Substitutions in a minibinder against NusB

The target is transcription antitermination factor NusB from Halobacteriovorax.

Target sequence: MSNFSNKTIAREFSFKLVYKVLCSNENLLDLVLTKNPKAEYERFIEEFIKSCVEPDEEHPNNQLPSGSQNFALSLSGGVFTSKSTLESEISKHLHKRKIHQLEKIDYALLMLGAYEILYVKATPKPVVIDEMVNLAKKYGTADSYSFINGTLDSIGK

Starting minibinder sequence: MEEYELTPEEQAIAASQRRILKAFEPGLNRFFGKLFRGEKPTDEDRKLMRDFEKMDRRFREILDTLSEEAREAIIRELM

All structures and outcomes here are computed predictions, unverified by measurement.

Trial 1. After Q11→L, A14→I and F32→G, the binder shows a large predicted loss in affinity relative to the starting design, the first incumbent. All three sit in helix 1, but only F32 has steady contacts, with target Y19, K20 and C23. Glycine removes that ring, probably explaining why the variant cannot be placed reliably.

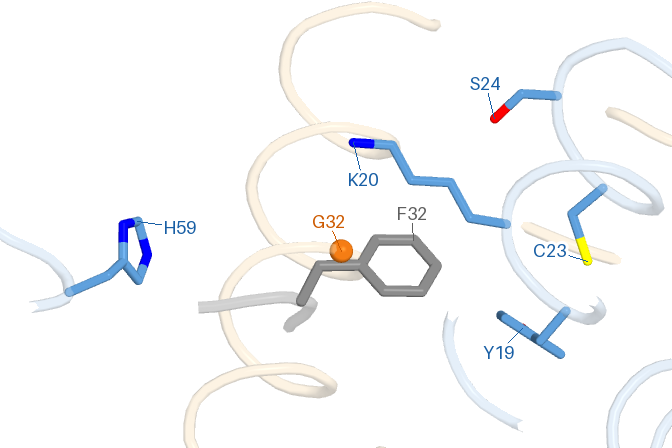
F32→G beside target Y19, K20 and C23, with the old side chain gray, the new orange and target residues blue. The close-ups each come from a single predicted structure, whose polar contacts are dashed; only those that persist from model to model count as bonds in the text.

Trial 2. With L35→I, K40→F and M79→R, modelled binding gets much worse. Binder L35, in helix 1, rests against target K16, Y19 and Y139, while loop residues K40 and M79 meet target K138 and L28, respectively. Isoleucine branches nearer the backbone and may fit poorly, but the variant's position is uncertain and no substitution is isolated.

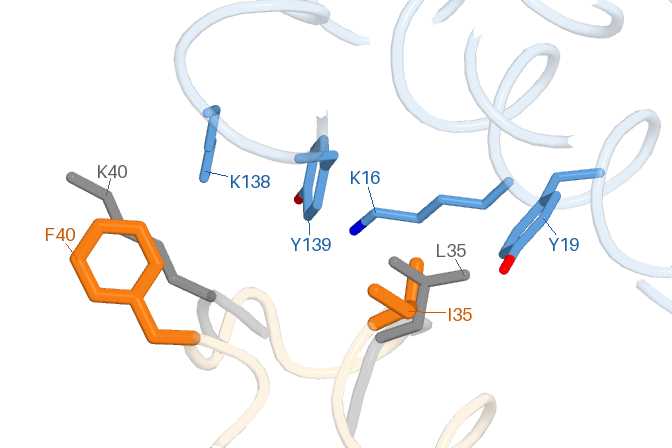
L35→I and K40→F overlaid on the earlier pose, near target K16, Y19, K138 and Y139.

Trial 3. Introduced together, K40→R, R50→H and D56→H give a severely compromised predicted affinity. No dependable complex emerges. Binder D56, in helix 2, forms a salt bridge with target K104 that a mostly neutral histidine is unlikely to keep. Binder K40's contact may also suffer, while R50 has no steady partner.

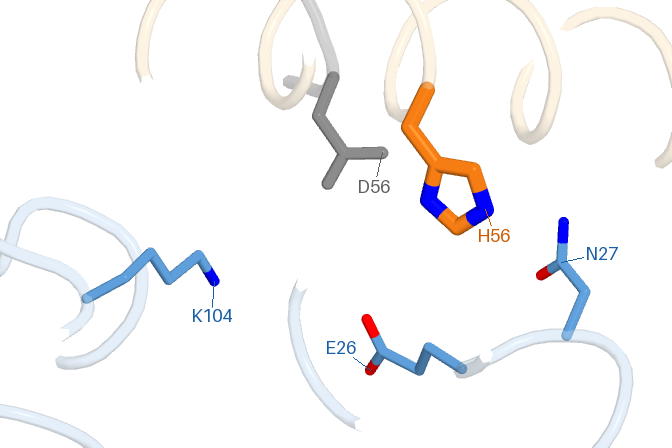
D56→H beside target E26, N27 and K104.

Trial 4. Given F31→Y, G38→D and M79→V, the variant is expected to surpass the incumbent in binding. Binder Y31 keeps the helix 1 contact with target Y19, and V79 still meets target L28. Where loop residue G38 only grazes the target, aspartate forms a salt bridge with target K16, plausibly outweighing repulsion from nearby E12. Elsewhere, binder F52 and D56 gain packing against target K104, while binder P41 and R46 lose contacts with target Y139. Their shares of the gain are unknown, and all three substitutions carry forward.

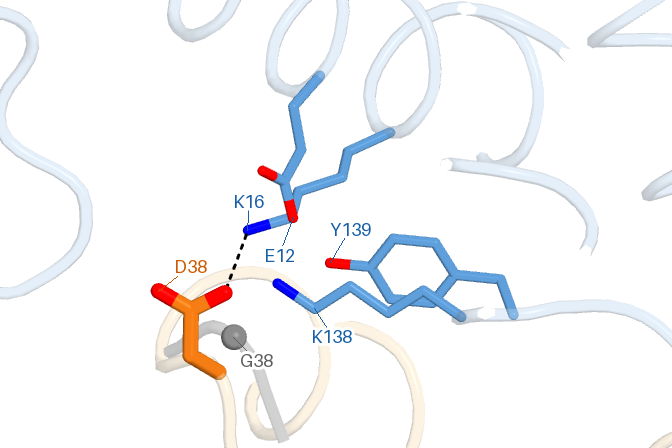
G38→D beside target E12, K16 and Y139.

Trial 5. For the variant with R37→M, E53→R and V79→F, computed binding is far weaker than the incumbent's. Binder E53, in helix 2, lies near target E103 and hydrogen-bonds to the backbone of target K104. Arginine might repel that lysine, or phenylalanine might crowd target L28, but the modelled complex is too uncertain to tell.

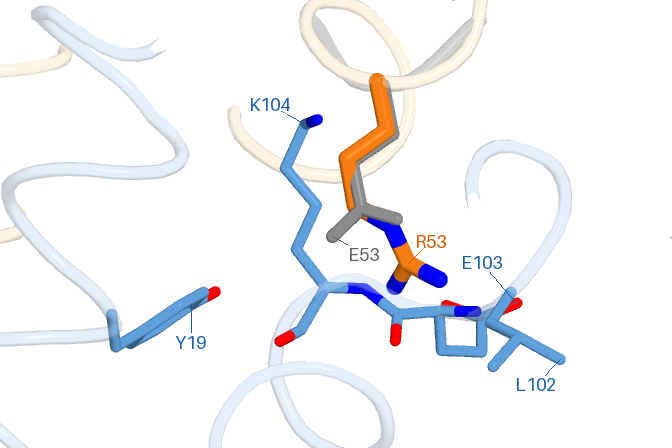
E53→R overlaid on the earlier pose, near target E103 and K104.

Trial 6. After L35→I, R37→W and I75→L, predicted affinity drops far below the incumbent's. The binder finds no settled position. Its R37, in helix 1, has no lasting contact, whereas I75, in helix 3, lies against target N27 and L31. This second loss involving L35→I suggests that shape matters there as well as hydrophobicity.

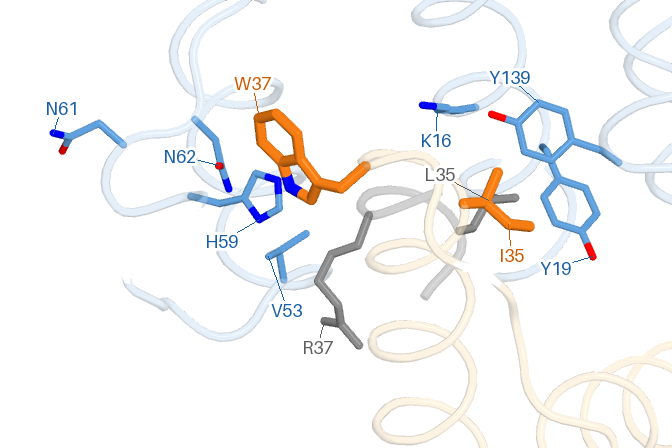
R37→W and L35→I with target K16, Y19, H59 and Y139.

Trial 7. When it comes to Q17→M, F36→Y and R37→E, modelled binding gets much worse. Of these helix 1 residues, only F36 steadily engages the target, at F13, K16 and K20. Tyrosine's hydroxyl may be costly to bury there, though no reliable structure shows this.

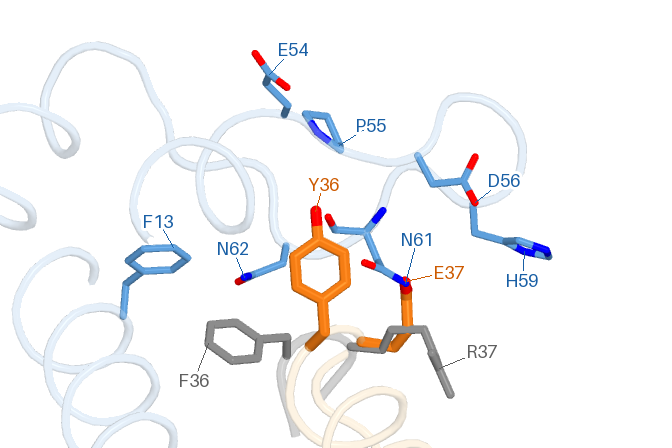
F36→Y and R37→E overlaid on the earlier pose, near target F13, H59 and N62.

Trial 8. In the binder, F32→G, L35→N and F36→Y give a sharply reduced predicted affinity. Together they delete one ring and add polarity at two positions facing the target's F13, K16, Y19 and K20. Erosion of this hydrophobic face likely explains the lack of a clear binding mode.

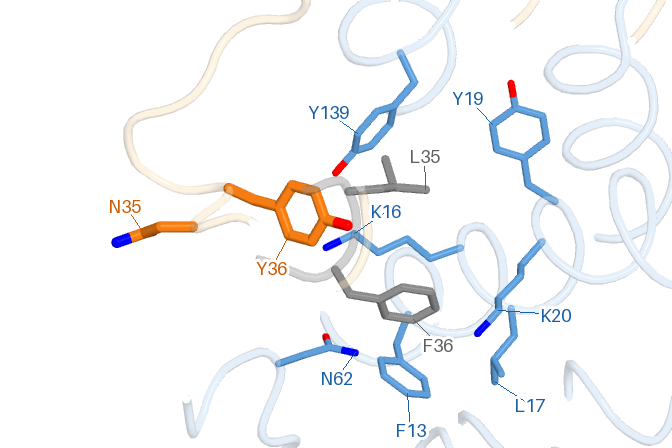
F36→Y and L35→N overlaid on the earlier pose, near target F13, K16 and Y19.

Trial 9. Given F32→E, D38→Y and D56→H, the variant is expected to fall far short of the incumbent in binding. Its placement is unresolved. A charge replaces the ring against target Y19, and the acids paired with target K16 and K104 both disappear. Any of these could be responsible.

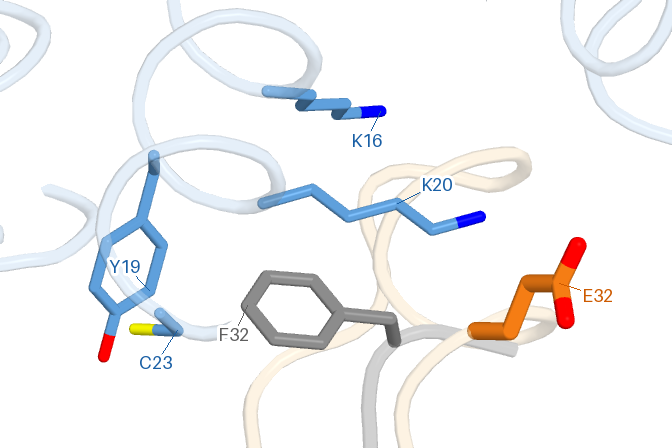
F32→E overlaid on the earlier pose, near target Y19, K20 and C23.

Trial 10. The variant carrying F36→M, F52→W and R76→K has far weaker computed binding than the incumbent. Binder M36 still reaches target F13 and K16 but loses K20. In helix 2, F52 contacts target C23 and K104, whereas the bulkier tryptophan only brushes C23. In helix 3, K76 gives up arginine's contact with target L31. The loss may reflect thinner packing across all three helices.

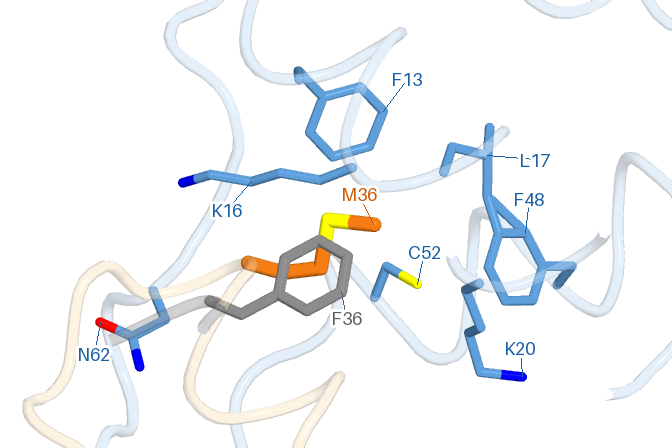
F36→M beside target F13, K16, L17 and K20.

Trial 11. After F32→L and F59→Y, the binder shows a large loss in predicted affinity. Binder L32 keeps target Y19 and K20 but no longer reaches C23, while position 59, in helix 2, only skims target N27 with either ring. The smaller side chain at 32 is therefore the likelier cause.

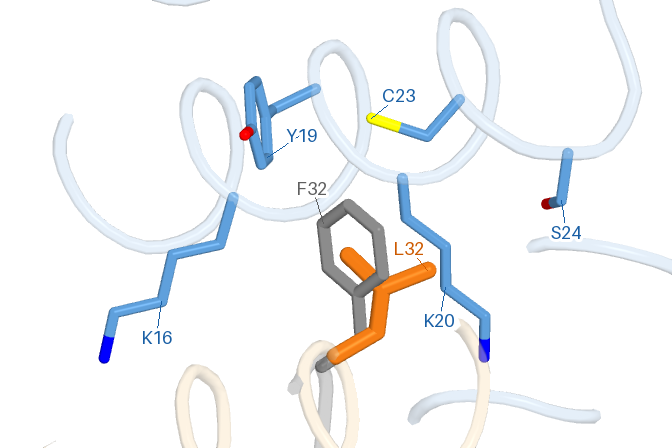
F32→L beside target Y19, K20 and C23.

Trial 12. With F32→S and R46→Y, modelled binding gets far worse. No trustworthy arrangement results. Binder R46, in helix 2, has no steady contact in the incumbent, so suspicion falls on serine, probably too small and polar to cover target Y19, K20 and C23.

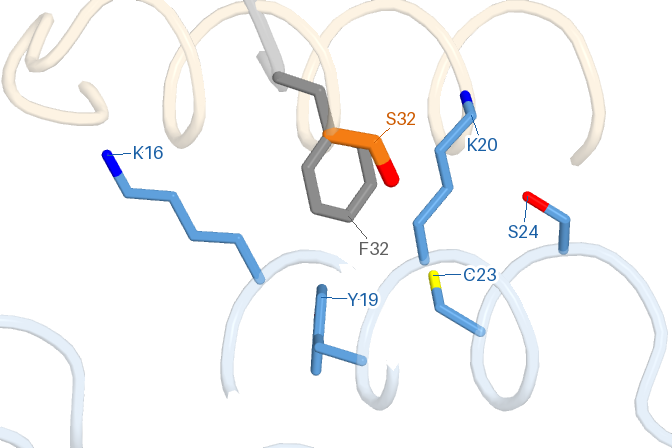
F32→S beside target Y19, K20 and C23.

Trial 13. Introduced into the binder, R37→P and D38→S leave predicted affinity heavily compromised. Serine lacks the charge for the salt bridge to target K16, and proline may distort the end of helix 1 beside binder F36. Both remain conjectures, since the complex is poorly defined.

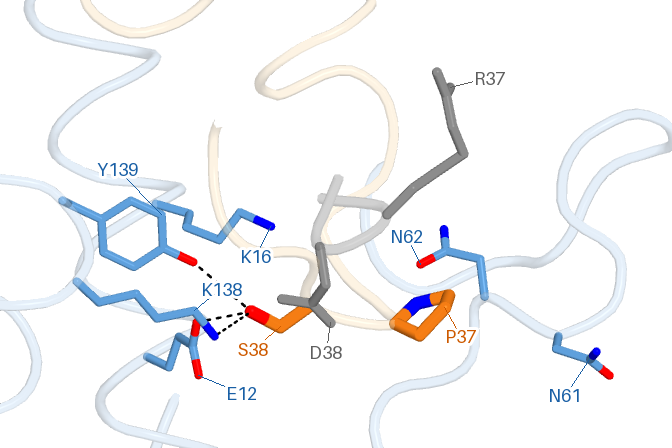
D38→S and R37→P with target E12, K16 and N62.

Trial 14. Given E53→N and E68→P, the variant is expected to bind better than the incumbent. Binder N53 only lightly touches target E103 and K104, giving up glutamate's hydrogen bond and packing, and binder F52 also loses K104. Relief of the repulsion with E103 may outweigh this: beside both an acid and a lysine, a neutral residue could suit better than either charge. Position 68, in helix 3, has no steady contact before or after, so contacts cannot explain any contribution from proline. Both substitutions carry forward.

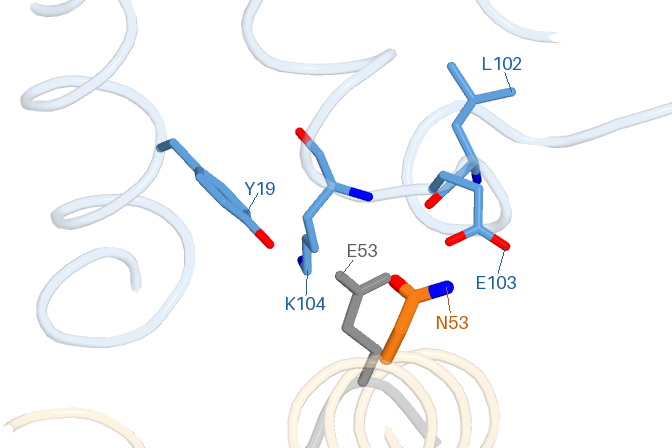
E53→N beside target L102, E103 and K104.

Trial 15. For the variant with D38→G and K47→Q, computed binding is much weaker than the incumbent's. It cannot be positioned with confidence. Binder K47, in helix 2, has no regular partner, which points to the lost salt bridge with target K16. Yet the starting design forms an interface with G38, so this may be only part of the reason.

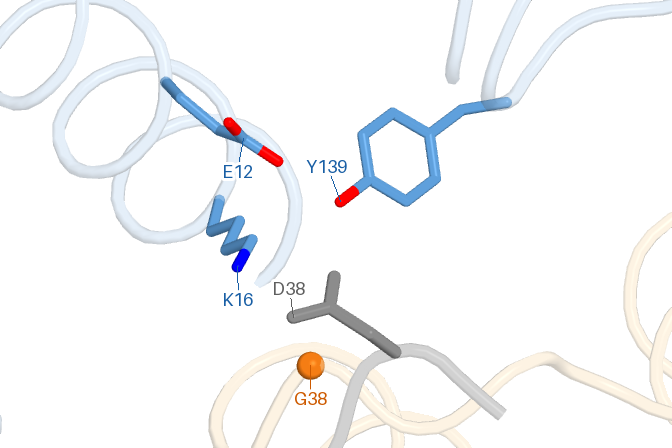
D38→G beside target E12, K16 and Y139.

Trial 16. After L35→Y and D56→M, predicted affinity falls steeply relative to the incumbent. No convincing fit emerges. Tyrosine may be too large for leucine's place against target K16 and Y139, and methionine cannot form the salt bridge with target K104.

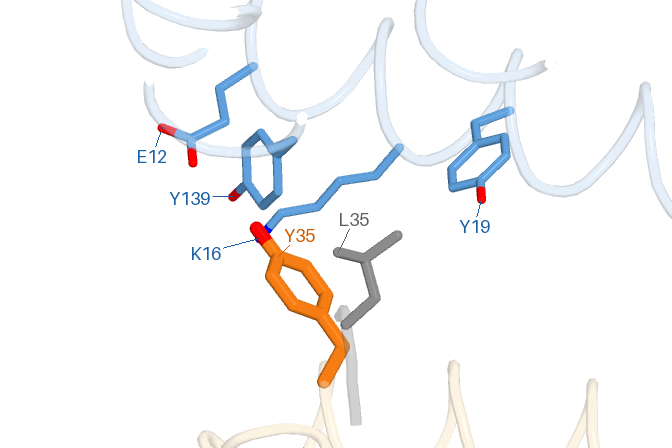
L35→Y overlaid on the earlier pose, near target K16, Y19 and Y139.

Trial 17. As for F36→Q, N53→R and E61→L, modelled binding gets much worse. The binding mode becomes uncertain. Polar glutamine is probably a poor replacement for a ring that now contacts target F13, K16, L17 and K20. Arginine again puts positive charge near target K104, while binder E61, in helix 2, has only a glancing contact with target Q101 to lose.

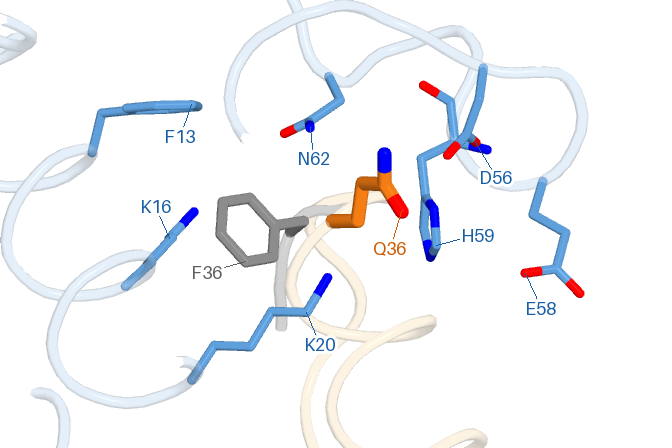
F36→Q overlaid on the earlier pose, near target F13, K16 and K20.

The best design is the incumbent from trial 14, carrying F31→Y, G38→D, E53→N, E68→P and M79→V. It is predicted to bind far better than the starting design, and its interface is modelled with confidence.

Final sequence: MEEYELTPEEQAIAASQRRILKAFEPGLNRYFGKLFRDEKPTDEDRKLMRDFNKMDRRFREILDTLSPEAREAIIRELV

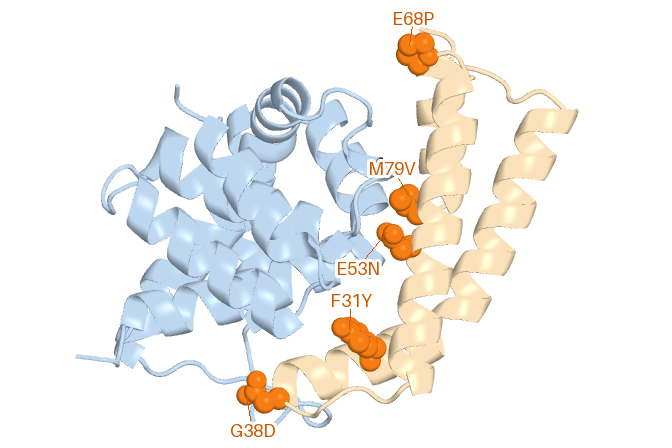
The whole final complex, with the target pale blue, the binder pale orange and side chains that differ from the start as orange spheres.

Against NusB, the predictions favor a hydrophobic face on binder helix 1: an aromatic ring at 31, phenylalanines at 32 and 36, and leucine at 35, together covering target F13, K16, L17, Y19, K20, C23 and Y139. They also favor aspartates at binder 38 and 56, paired with target K16 and K104, and a neutral polar residue at 53. Further salt bridges join binder R60, D64 and E72 to target E26, K98 and K35, respectively, though these positions are never varied. Binder F52 meets target C23, and binder I75, R76 and V79 lie along target N27, L28 and L31.

The predictions disfavor variants that shrink or add polarity to binder F32 or F36, reshape L35, remove either lysine-paired aspartate at 38 and 56, or put arginine at 53. Because every trial combines substitutions, each single-position preference is an inference, best supported where it recurs.